# Designing a minibinder against carbonic anhydrase 3

This site on carbonic anhydrase 3 poses a problem of mixed chemistry. Charged side chains, hydrophobic patches and exposed backbone lie close together, and one 83-residue helical binder has to suit them all.

Target sequence: MAKEWGYASHNGPEHWHELYPIAKGDNQSPIELHTKDIRHDPSLQPWSVSYDPGSAKTILNNGKTCRVVFDDTFDRSMLRGGPLSGPYRLRQFHLHWGSSDDHGSEHTVDGVKYAAELHLVHWNPKYNTFGEALKQPDGIAVVGIFLKIGREKGEFQILLDALDKIKTKGKEAPFNHFDPSCLFPACRDYWTYHGSFTTPPCEECIVWLLLKEPMTVSSDQMAKLRSLFASAENEPPVPLVGNWRPPQPIKGRVVRASFK

Starting binder: FDEAFLKFFSKEEQMEILEKLLGRLEERLKEVRDEQVELEYEEGDAPGANERKYKREMRRLQREERRLRRQIRRVKELIRELQ

Every structure and outcome here is a model's prediction, not a laboratory measurement. Swaps are always in the binder, and each design is compared with the parent sequence, meaning the best so far.

At the start, binder helix 2 runs past target K135, F130, L134, P201, W5 and Y20 toward target R67 and R91. A loop lies by target L60 and G170, and helix 3 approaches the target's N-terminus.

## The target's N-terminus

After R59F, does predicted binding go down?

Result: No, it goes up, and R59F is carried forward. In helix 3, R59 rests against target A2, whereas F59 covers both M1 and A2. Binder Q62 also gains contact with target A2. An aromatic ring probably suits these nonpolar residues better than a charged group does.

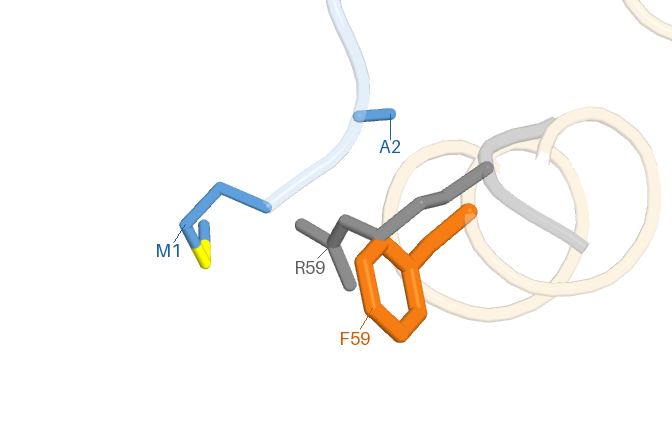
R59F beside target M1 and A2, with the old side chain gray, the new one orange and target residues blue. Each close-up shows one of several predicted models, with close polar atoms joined by dashes; the text follows the consensus of the predictions, so the two can differ.

## Helix 2 and its neighbors

Should E40A/D45S be a priority to make?

Result: No, predicted binding falls. In helix 2, E40 hydrogen-bonds to target W5 and Y20, while A40 keeps only the contact with target P201. D45 forms salt bridges with target R67 and R91, which S45 merely grazes. Either lost carboxylate could explain the decline.

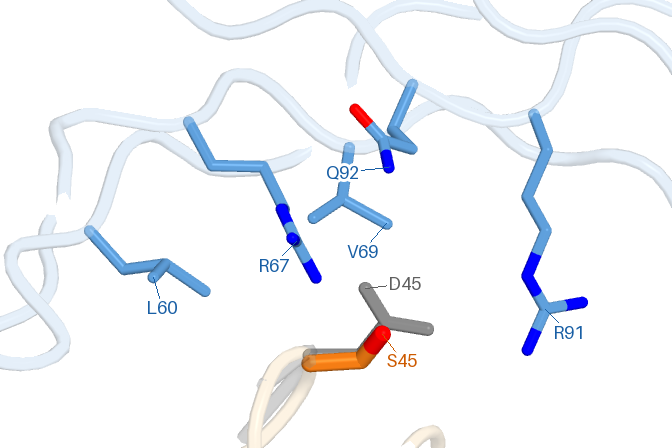
D45S near target L60, R67, V69 and R91.

What is the predicted effect of E40L/G44I/P47L/K55T?

Result: Negative, and strongly so. The model cannot place this binder with confidence. In the parent, E40 makes its hydrogen bonds, the G44 backbone bonds to target N62 and R67, loop residue P47 lies against target L60, N62 and G170, and K55 skims the target's N-terminus. Adding hydrophobic bulk among polar partners may be costly, but no single swap can be blamed.

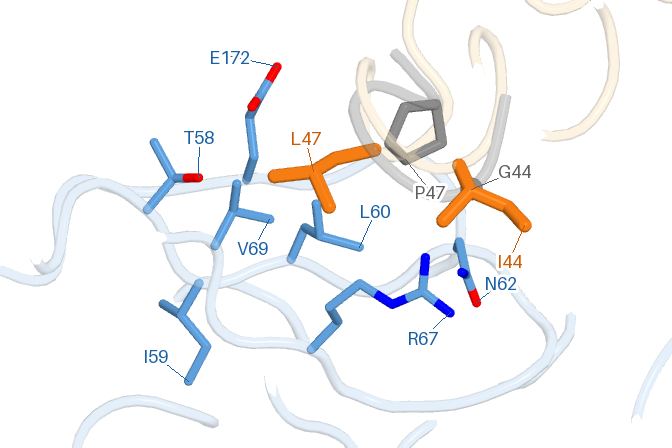
P47L and G44I laid onto the parent's pose, near target L60, N62, R67 and E172.

What affinity change is expected for G44Q?

Result: An increase, so G44Q joins the parent sequence. Q44 keeps the backbone hydrogen bond to target N62, gives up the one to R67, and adds a bond to the backbone of target P200. Binder E40 also settles against target W5. Glutamine's neutral amide plausibly reaches a partner that glycine, with no side chain, cannot.

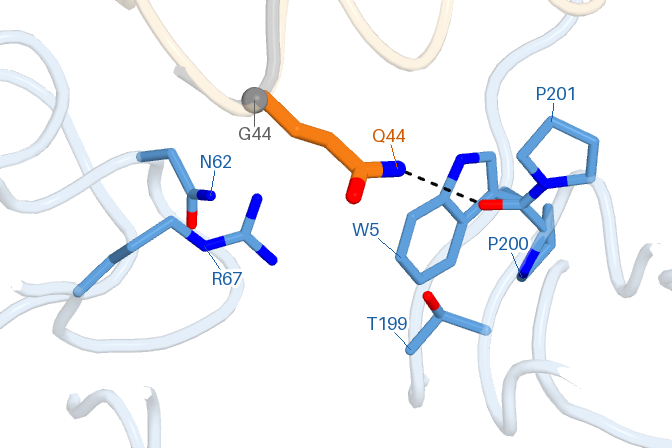
G44Q among target W5, N62, R67 and P200.

Up, down or flat: predicted binding after D45Y/E51S/Y54F/F59M?

Result: Far down. Y45 meets target V69 and R91 and hydrogen-bonds to target D72 and the F70 backbone, but both salt bridges of D45 disappear. In helix 3, S51 loses the salt bridge to target K169, F54 loses a marginal contact with target E4, and M59 still covers target M1 and A2. Binder E40 and Q44 each lose a hydrogen bond too. The new contacts apparently cannot repay these losses.

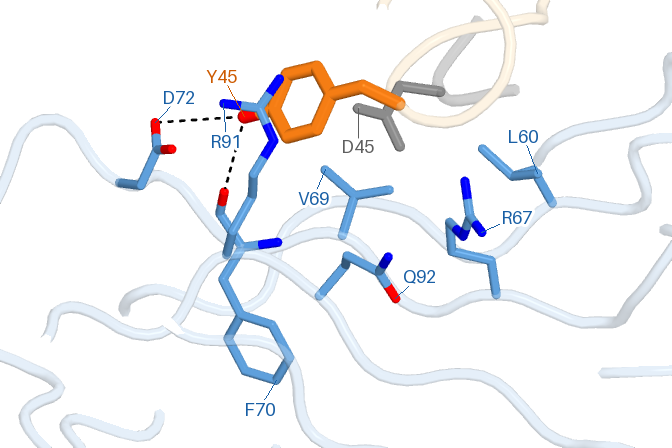
D45Y with target R67, V69, F70, D72 and R91.

Does D45T lower predicted binding?

Result: Yes, it goes down. T45 only brushes target L60, R67, V69 and R91, and although the binder's Q44 backbone gains a bond to target R67, the salt bridges are gone. This lone swap suggests that the two arginines call for a negative charge, consistent with the serine and tyrosine designs.

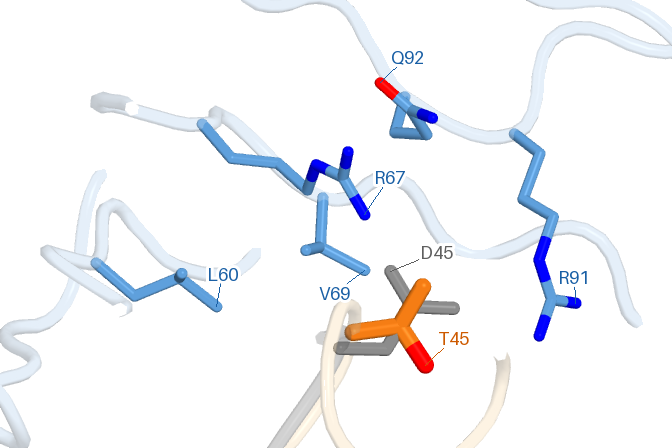
D45T facing target R67 and R91, with L60 and V69 nearby.

Does E40W/Y54H deserve a place among the binders to make?

Result: No, predicted binding falls sharply, and no reliable binding arrangement emerges. Parent Y54 hardly reaches target E4, whereas E40 engages target W5, Y20 and P201. Replacing a hydrogen-bond acceptor with a bulky indole is the likelier cause, though the swaps are not separated.

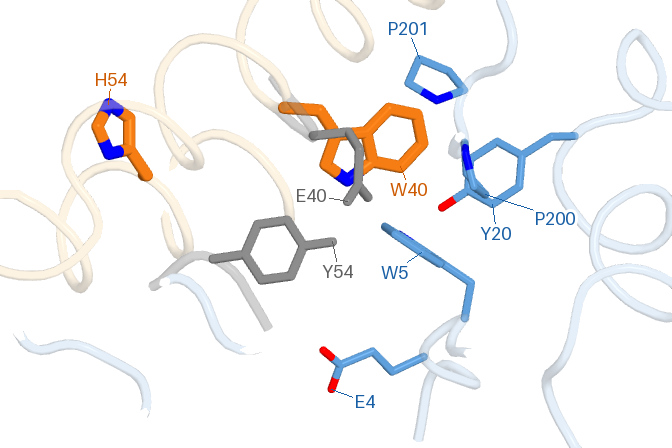
E40W and Y54H near target E4, W5, Y20 and P201.

What is the predicted effect of Q44E/D45Y/M58W/F59W?

Result: Negative, by a wide margin, with the binder's position left uncertain. E44 lacks the amide hydrogen that Q44 could donate to the target P200 backbone, and Y45 lacks the charge that pairs with target R67 and R91. Two tryptophans also enlarge the side chains by target M1 and A2. Any of these could contribute.

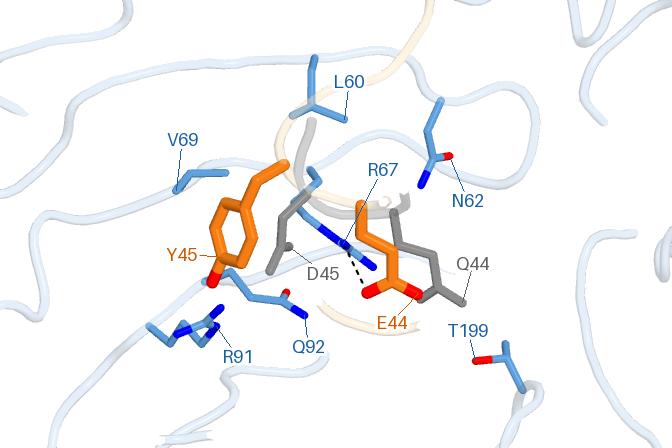
D45Y and Q44E near target N62, R67, R91 and T199.

How is affinity expected to change with R33W/E40W/G48Q/F59Y?

Result: A large decrease. In helix 2, W33 gains contact with target Y20 where R33 only grazed target P21, but W40 loses target W5 and Y20, retaining just P201. Loop residue Q48, like G48, stays peripheral, and Y59 no longer holds target M1 and A2. Binder Q44, M58 and Q62 also lose contacts, so the damage seems spread across both helices.

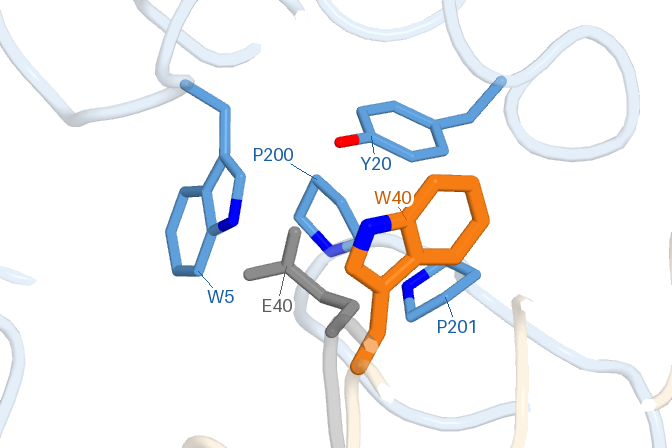
E40W beside target W5, Y20, P200 and P201.

## The margins of the site

Is predicted binding up, down or flat after D34N?

Result: Flat, so the parent sequence stays. Binder D34 forms a salt bridge with target K135 in the starting design, but in the current parent they scarcely meet, and N34 is no different. This charge appears to matter little.

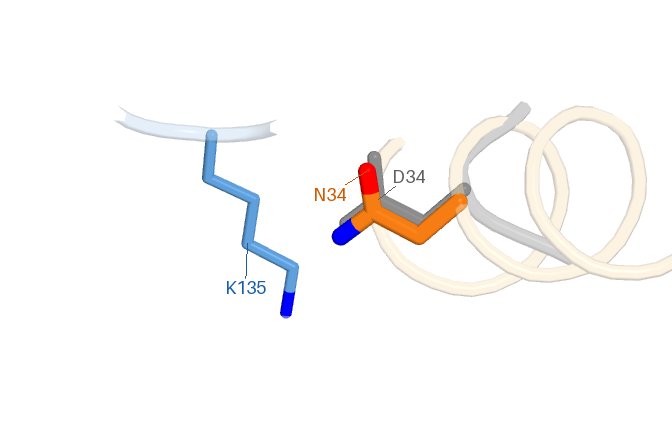
D34N next to target K135.

After E43H/A46S, does predicted binding drop?

Result: No, it rises, and both swaps are kept. Position 43 in helix 2 has no lasting target contact either way, while S46 in the loop newly skims target L60 and E172. Binder P47 now rests against target E172, and the binder's G48 backbone hydrogen-bonds to it. The loop may be better seated, but neither swap can claim the gain alone.

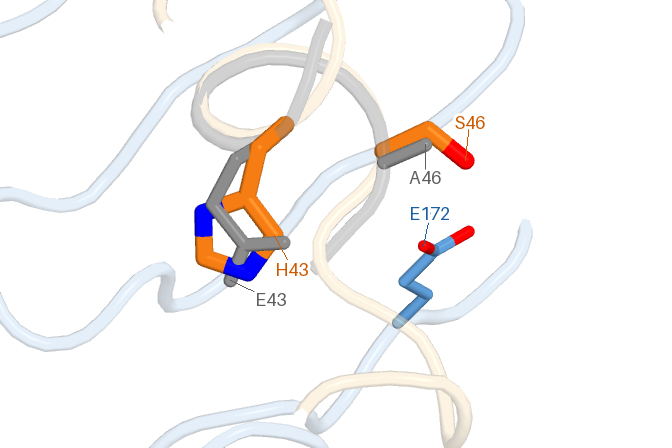
A46S and E43H with target E172.

## The hydrophobic patch and the loop

Should Y41L/S46E be prioritized?

Result: There is no particular reason to, as predicted binding is about the same, and the parent stands. In helix 2, Y41 spans target F130, L134, F197, P201 and E203, while L41 keeps only L134 and P201. E46 has no steady contact, and the loop loses its hold on target E172. The contacts do not explain why these losses cost so little.

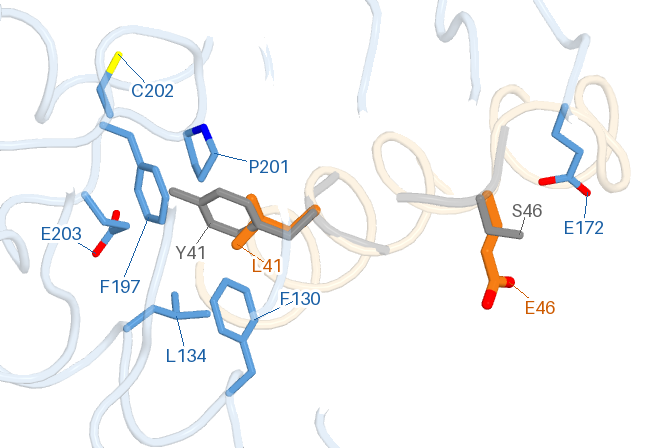
Y41L and S46E with target F130, L134, E172, F197 and P201.

How does R33M/E38M/Y41V/P47G affect predicted binding?

Result: Positively, and all four swaps carry forward. M33 gives up the hydrogen bond from R33 to the target L19 backbone. M38 reaches target G131, where E38 had no steady partner. V41 keeps target F130, L134 and P201 while releasing F197 and E203. G47 trades proline's packing for a backbone-to-backbone hydrogen bond with target G170, and the G48 bond to target E172 disappears. Better nonpolar fit along helix 2 is one possible reason, but no swap is isolated.

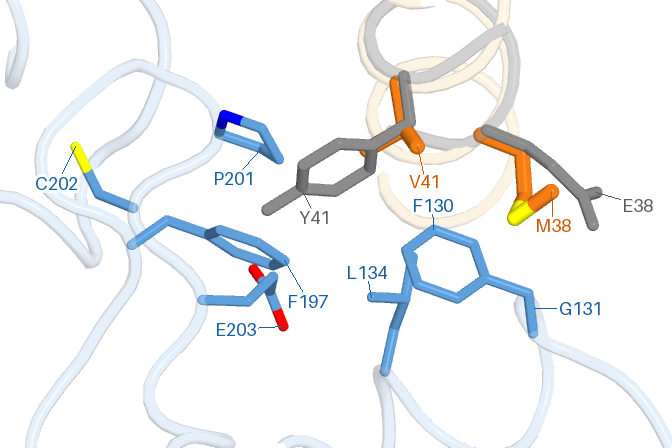
Y41V and E38M against target F130, G131, L134 and P201.

What is the expected affinity change for G47P?

Result: None to speak of, so G47 stays. Proline, which has no backbone NH, loses the bond to target G170 but restores packing against target L60, N62, G170 and E172. The two arrangements seem comparable, suggesting that the preceding gain owes more to the other swaps.

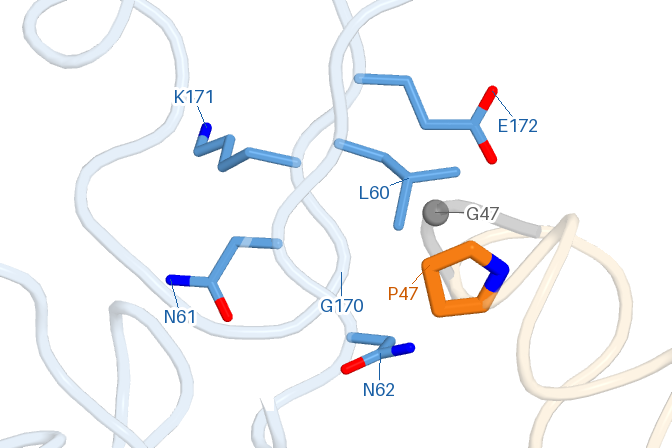
G47P beside target L60, N62, G170 and E172.

Up, down or flat: predicted binding after V37S?

Result: Flat, and the parent keeps V37. In helix 2, both residues lie against target P201 and E203, and serine adds a hydrogen bond to E203. That bond may simply offset the loss of nonpolar surface.

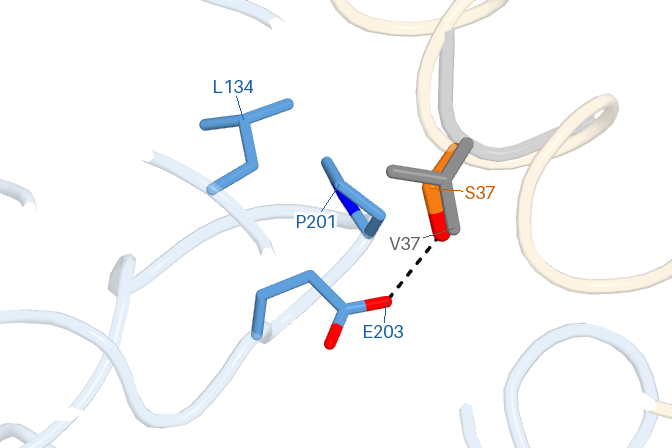
V37S near target L134, P201 and E203.

## What this target wants

The best design carries R33M/E38M/Y41V/E43H/G44Q/A46S/P47G/R59F. It is predicted to bind far better than the start, with a confidently modelled interface.

Final binder: FDEAFLKFFSKEEQMEILEKLLGRLEERLKEVMDEQVMLEVEHQDSGGANERKYKREMFRLQREERRLRRQIRRVKELIRELQ

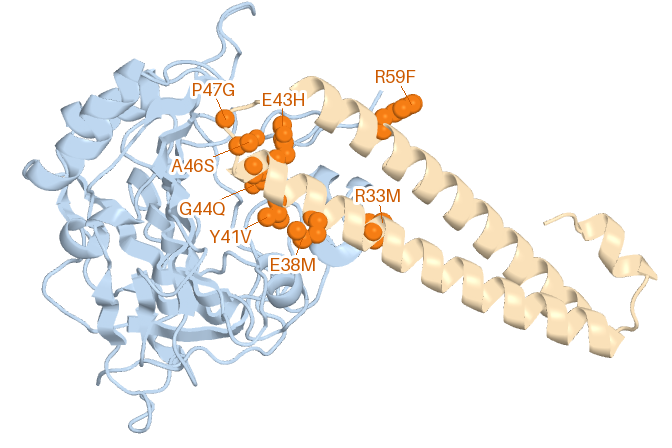
The final complex, with the target pale blue, the binder pale orange and side chains that differ from the start as orange spheres.

The predictions favor three features supported by single swaps: an acidic side chain at binder position 45 for target R67 and R91, glutamine at 44 to reach the target P200 backbone, and phenylalanine at 59 over target M1 and A2. They also favor keeping binder E40 for target W5 and Y20. Every design replacing it fares worse, although always alongside other swaps.

Binder position 41 meets the target's hydrophobic patch around L134 and P201, where valine appears sufficient, with binder M38 on target G131 nearby. Binder E51 and K55 pair with target K169 and E4, but neither is tested alone. There is latitude at binder positions 34 (aspartate or asparagine), 37 (valine or serine) and 47 (glycine or proline).

The predictions argue against removing the carboxylates at binder positions 40 and 45, particularly for bulky aromatic rings, even when those rings find new contacts.